# Nanobody mutations at a helical surface of a Natronobacterium transcriptional regulator

The nanobody covers a mostly helical patch on a transcriptional regulator from Natronobacterium. There, a valine and a tyrosine offer nonpolar surface among the polar side chains of a lysine, an arginine and an asparagine. Every structure and outcome here reflects a computer model's view of the interface, not a laboratory measurement.

Target sequence: MSRYTSPRVDDSTDNGTILGLLSDDYAREILQALSEDPATAEELTDRCSGSKVTVYRRLNDLEENSLVSATTDISRDGHHCKVYRNALSEVTVSITGDGPEVEVVRTGGRQ

Starting nanobody: QVQLVETGGGLVQPGGSLKLSCAASGSISGALELGWYRQAPGKQRELVATMEDNEPINSEDSVKGRFTISRDNAKNTVYLQMNSLKPEDTAVYYCNAFFADESISDYWGQGTQVTVSS

Numbering runs sequentially along each chain and follows no antibody scheme. In the binder's CDR1 loop, L32 rests against target K52, V53 and Y56, while E33 touches target V53 and forms a salt bridge with R57. E52 in CDR2 also meets target V53. In CDR3, F98, A100 and I104 gather around target Y56, while N96 and D106 make polar contacts with target R57.

Each round mutates the template, the best design so far, beginning with this nanobody.

## Round 1: E33→W and A100→I

Q: What happens when binder residues in CDR1 and CDR3 become bulkier and more hydrophobic?

A: The pair is predicted to weaken binding greatly, leaving no reliable pose. Tryptophan cannot keep E33's salt bridge to target R57, and isoleucine may crowd target Y56. Either could be responsible.

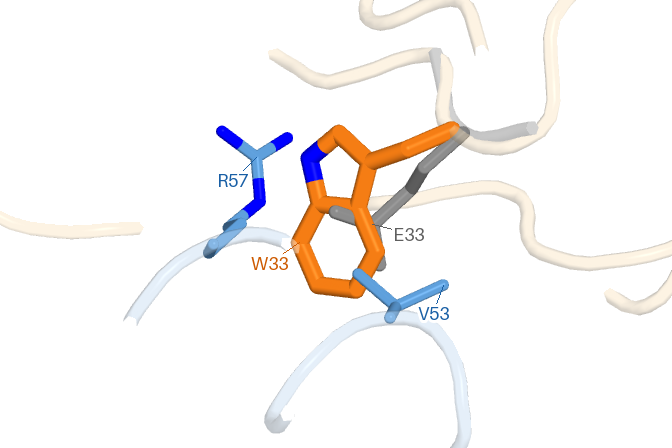
E33→W, overlaid on the template's pose near target V53 and R57, with the old side chain gray, the new one orange and target residues blue. In every panel, a dashed line is a polar contact in that particular model; the text goes by what most predictions agree on, which may be fewer bonds.

## Round 2: F98→Y

Q: What does adding a hydroxyl to the binder's F98 ring do?

A: The modelled interface deteriorates sharply. F98 lies against target Y56 and R57, whereas the variant cannot be placed with confidence. The site may have little room for a polar group.

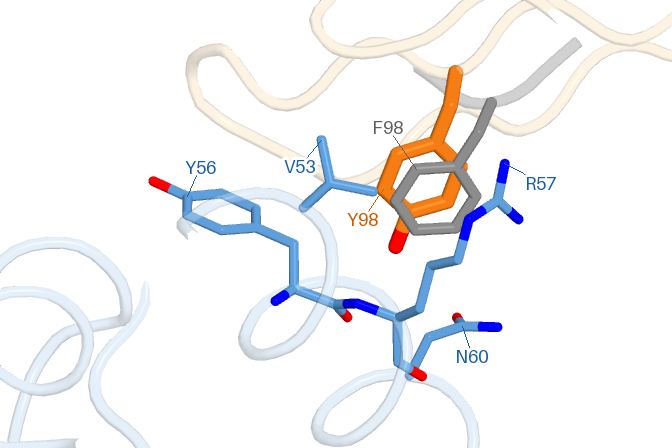
F98→Y beside target V53, Y56, R57 and N60.

## Round 3: A100→G and D106→G

Q: How does the binder fare with glycine at these two CDR3 positions?

A: The predicted effect is negative. The methyl touching target Y56 and the carboxylate paired with target R57 both disappear, and the pose becomes uncertain. This round cannot separate the two losses.

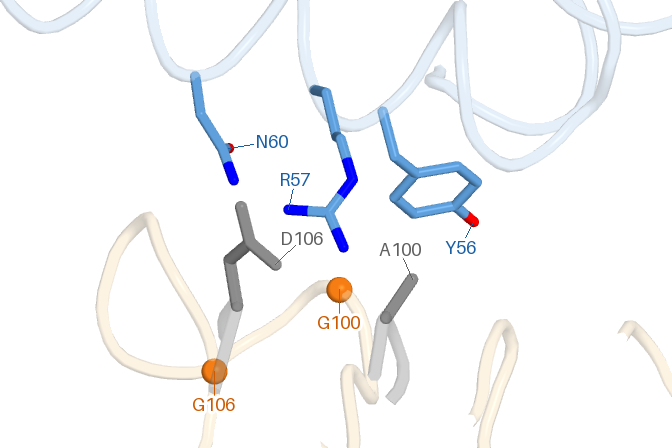
A100→G and D106→G near target Y56, R57 and N60.

## Round 4: F98→Q

Q: What follows when a flexible amide replaces the binder's F98 ring?

A: Binding is predicted to weaken greatly, and no dependable pose emerges. Polar glutamine probably cannot replace the broad nonpolar face that meets target Y56 and R57.

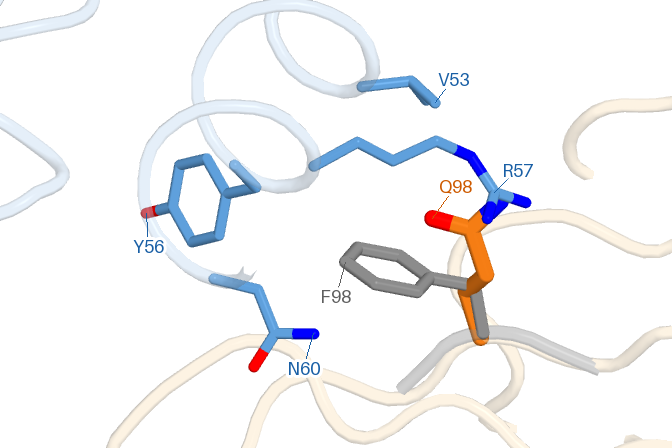
F98→Q, overlaid on the template's pose, with target V53, Y56, R57 and N60.

## Round 5: F98→M

Q: How does methionine, flexible and nonpolar, perform at the same position?

A: The modelled interface deteriorates, though less than with glutamine or tyrosine. Methionine may preserve some hydrophobic contact with target Y56, but the pose is too uncertain to show it.

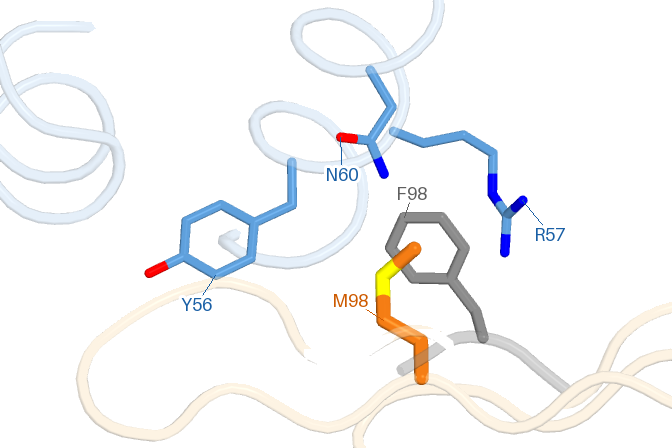
F98→M beside target Y56, R57 and N60.

## Round 6: E55→V

Q: What comes of exchanging an acid for valine in the binder's CDR2?

A: The predicted effect is roughly neutral. Neither side chain makes lasting contact with the target, although the pose shifts. The starting design remains the template.

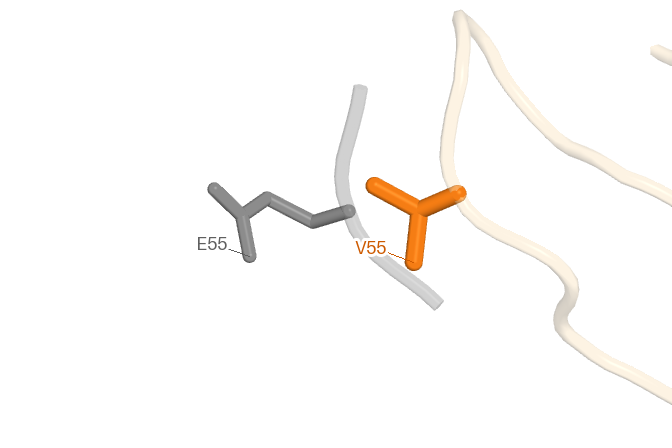
E55→V, with no target residue close enough to draw.

## Round 7: F98→E

Q: What happens with a negative charge at binder position 98, beside target R57?

A: The predicted effect is strongly negative. A salt bridge is conceivable, but the model finds no convincing pose. Any attraction seems too small to repay losing the ring and stripping water from a carboxylate.

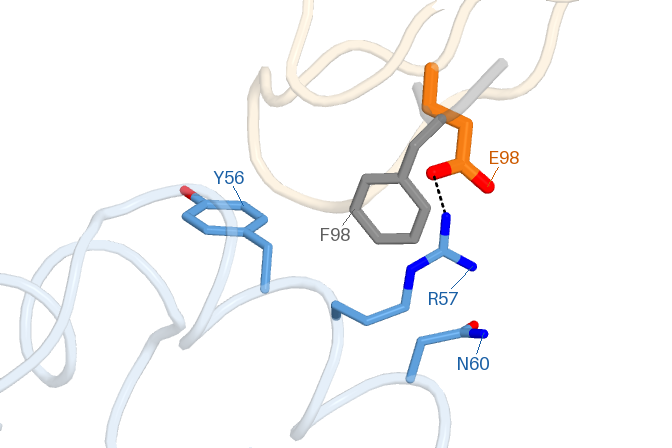
F98→E beside target Y56, R57 and N60.

## Round 8: E52→V and D106→E

Q: How does the binder respond to a valine in CDR2 and a longer acid in CDR3?

A: These mutations are predicted to weaken binding. In the template, E52 touches target V53 and D106 pairs with target R57; the variant's placement is unclear. Keeping the charge at 106 is not enough here, though either mutation could cause the decline.

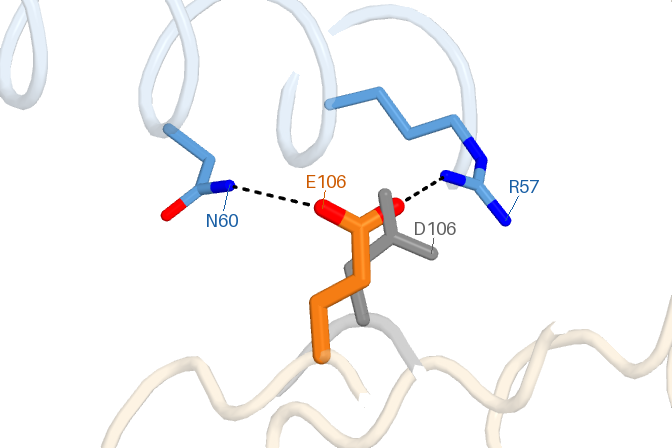
D106→E near target R57 and N60.

## Round 9: F98→I and I104→G

Q: What if CDR3 trades its F98 ring for a branched chain and I104 becomes glycine?

A: The modelled interface deteriorates severely, with no trustworthy pose. Both original residues lean on target Y56, and I104 also reaches target N60. Changing both probably removes much of the nonpolar cover around that tyrosine.

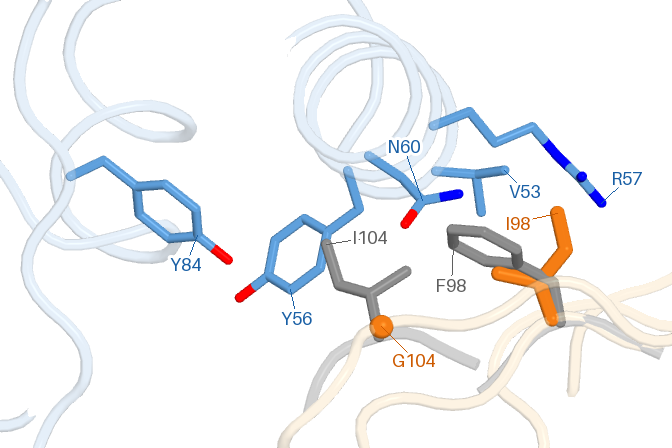
F98→I and I104→G, overlaid on the template's pose, with target V53, Y56, R57, N60 and Y84.

## Round 10: N96→M and D106→Q

Q: What results from putting methionine and glutamine at these polar CDR3 positions?

A: The predicted effect is negative, and the pose is unresolved. Methionine lacks the amide of N96, which hydrogen-bonds to target R57, and glutamine lacks the charge for D106's salt bridge. The arginine may be left with too little polar support.

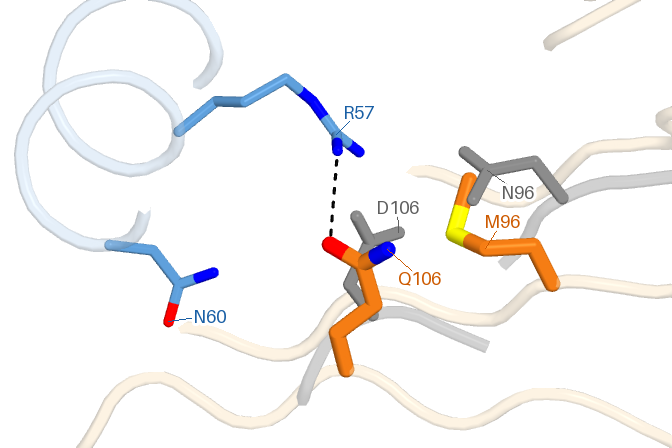
N96→M and D106→Q near target R57 and N60.

## Round 11: A100→G

Q: What does glycine at binder position 100 do by itself?

A: It is predicted to strengthen binding, and this variant becomes the template. G100 only grazes target Y56, where alanine rested against it, and binder L32 loses contact with target V53. These losses do not explain the gain, though glycine may let CDR3 settle differently. In hindsight, round 3's decline points to D106→G, at least alongside G100.

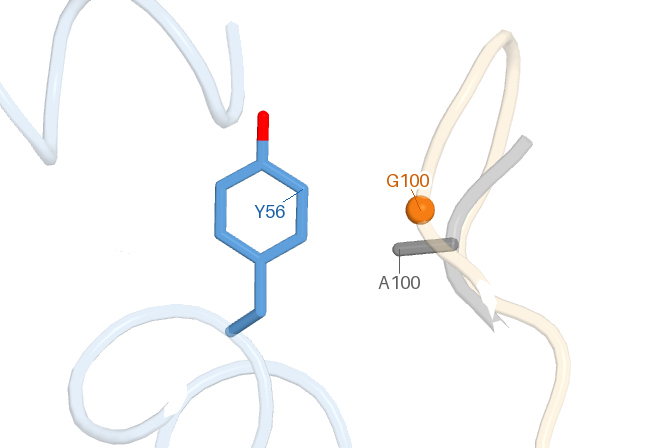
A100→G beside target Y56.

## Round 12: F98→L

Q: How does leucine fare at binder position 98 in the G100 template?

A: The modelled interface deteriorates. F98 in this template contacts target Y56, R57 and N60. Leucine keeps R57 and picks up V53 but loses Y56 and N60, suggesting that the ring's shape and reach matter as well as its hydrophobicity.

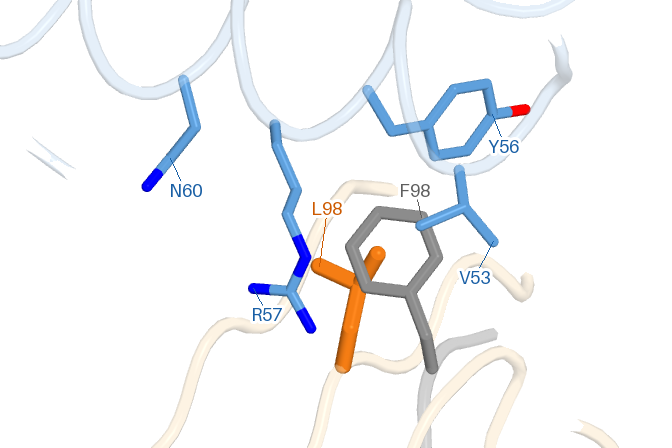
F98→L among target V53, Y56, R57 and N60.

## Round 13: F98→M and D106→K

Q: What happens when methionine at binder position 98 accompanies a charge reversal at 106?

A: Binding is predicted to weaken greatly, and the binder has no clear placement. The ring against target Y56 is gone. D106 only brushes target R57 and N60 in this template, but a lysine there might repel the arginine, adding to the cost of methionine seen in round 5.

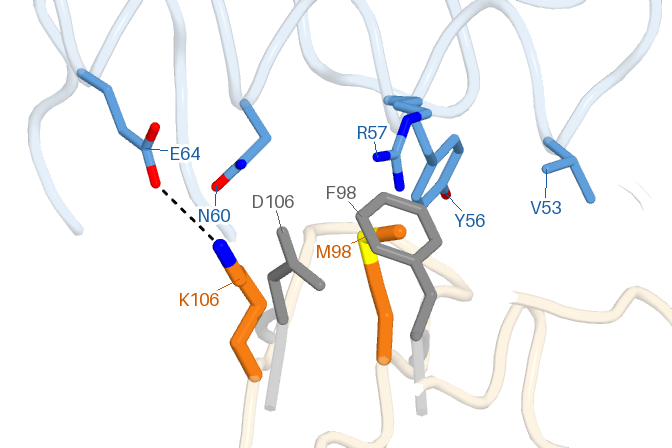
F98→M and D106→K with target V53, Y56, R57, N60 and E64.

## Round 14: S105→R and D106→N

Q: What is the effect of an arginine and a neutral amide side by side in CDR3?

A: The modelled interface improves, and both mutations join G100 in the template. Position 105 has no stable target contact before or after, while N106 brushes target R57 and N60 as aspartate did. The pose shifts, but the contacts do not explain the gain or assign it to either mutation.

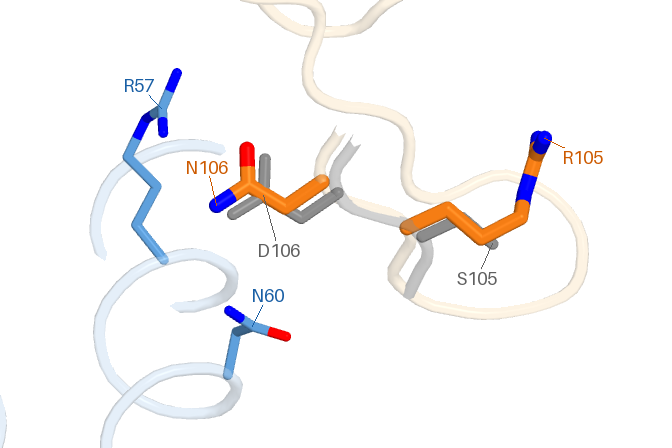
S105→R and D106→N near target R57 and N60.

## Round 15: E33→R and F98→E

Q: How does the binder fare with a positive charge at 33 and a negative one at 98?

A: The predicted effect is strongly negative, with no credible pose. Arginine puts a like charge where E33 paired with target R57. Glutamate, already costly alone in round 7, removes the ring spanning target Y56, R57 and N60.

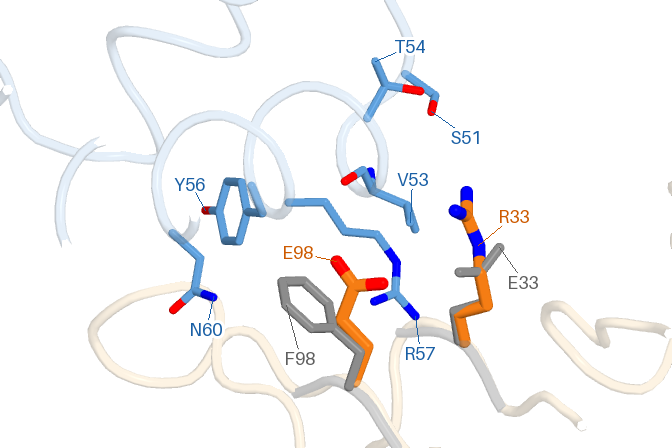
E33→R and F98→E, overlaid on the template's pose, with target residues including V53, Y56, R57 and N60.

## Round 16: L32→E and E33→D

Q: What if CDR1 gains one acid and its neighbor becomes a shorter one?

A: The modelled interface deteriorates greatly, and the pose is uncertain. Glutamate could attract target K52, but it replaces L32's nonpolar contact with K52 and Y56. Aspartate may also fall short of target R57. Their separate costs are unknown.

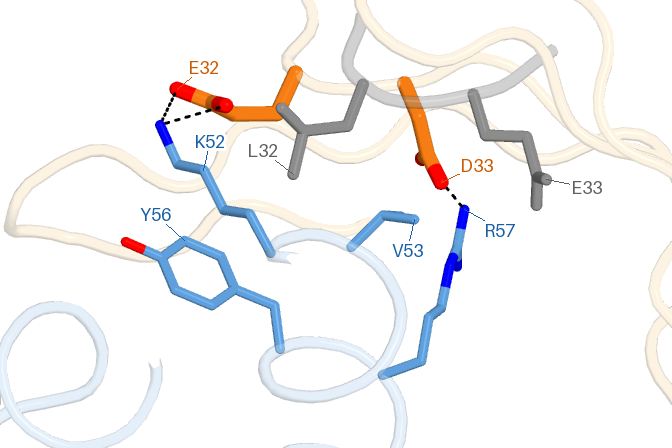
L32→E and E33→D with target K52, V53, Y56 and R57.

## Round 17: E52→I and F98→T

Q: What do beta-branched side chains do at these CDR2 and CDR3 positions?

A: Together they are predicted to weaken binding greatly, leaving no firm pose. E52 only skims target V53 in this template, whereas F98 lies across target Y56, R57 and N60. Earlier rounds make small, polar threonine a plausible cause, but it is not tested alone.

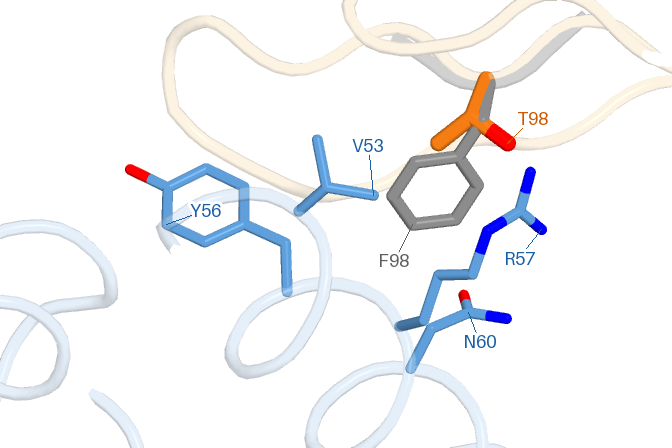
F98→T, overlaid on the template's pose, with target V53, Y56, R57 and N60.

## Round 18: G30→S and I57→T

Q: What follows from placing small hydroxyl-bearing residues in the binder's CDR1 and CDR2?

A: The predicted effect is positive, and both mutations enter the template. Neither position holds a persistent target contact before or after, so direct contacts offer no explanation. The pose shifts, perhaps through a change in loop shape.

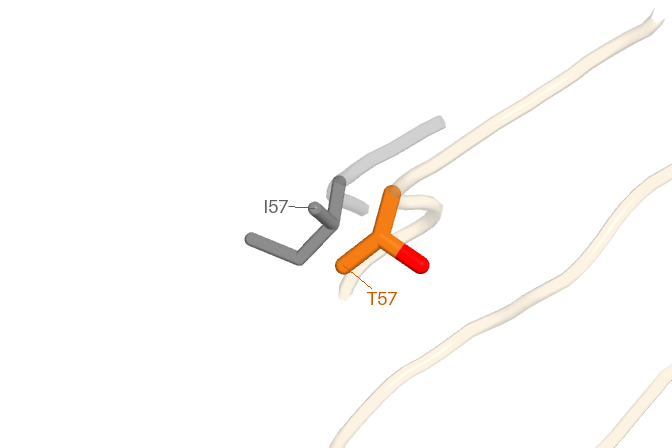
Binder I57→T, with no target residue close enough to draw.

## The resulting design

The best design carries G30→S, I57→T, A100→G, S105→R and D106→N. Its modelled interface improves greatly on the starting one, although confidence in that interface is only moderate.

Final nanobody: QVQLVETGGGLVQPGGSLKLSCAASGSISSALELGWYRQAPGKQRELVATMEDNEPTNSEDSVKGRFTISRDNAKNTVYLQMNSLKPEDTAVYYCNAFFGDESIRNYWGQGTQVTVSS

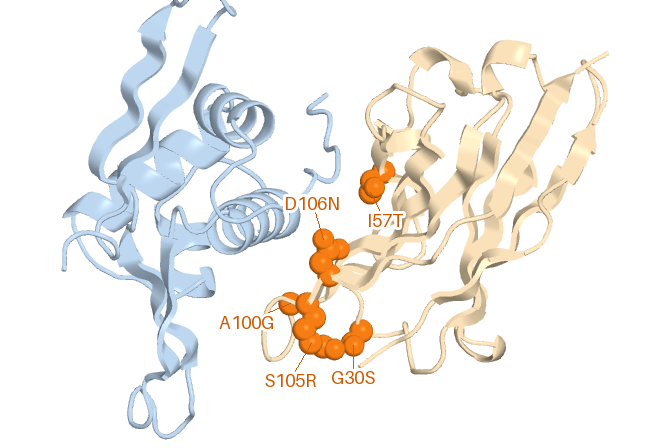
The whole final complex, with the target pale blue, the binder pale orange and side chains that differ from the start as orange spheres.

## What this target wants from a binder

The predictions favor nonpolar cover around target Y56 and polar partners for target R57. Binder F98 touches both, as well as target N60, and phenylalanine outperforms every replacement tried. Among single mutations there, nonpolar methionine and leucine cost less than tyrosine, glutamine or glutamate.

Around that ring, binder L32 rests on target K52 and Y56, and binder I104 on target Y56, L59 and N60. Binder E33 supplies a salt bridge to target R57 and N96 a hydrogen bond, while E33 and E52 touch target V53. The predictions favor keeping hydrophobic chains at 32 and 104, glutamates at 33 and 52, and an amide at 96, though these positions are changed only in paired mutations.

The gains come at the margins of the binder's interface or outside it: glycine at 100, R105 with N106, and S30 with T57. Position 106 need not be acidic, at least beside R105, but pairs placing glycine, glutamate, glutamine or lysine there fare worse. Overall, the predictions favor adjusting the surrounding loops while avoiding polar groups at 98, loss of nonpolar contact with target Y56, and replacement of target R57's acidic partners with positive charges.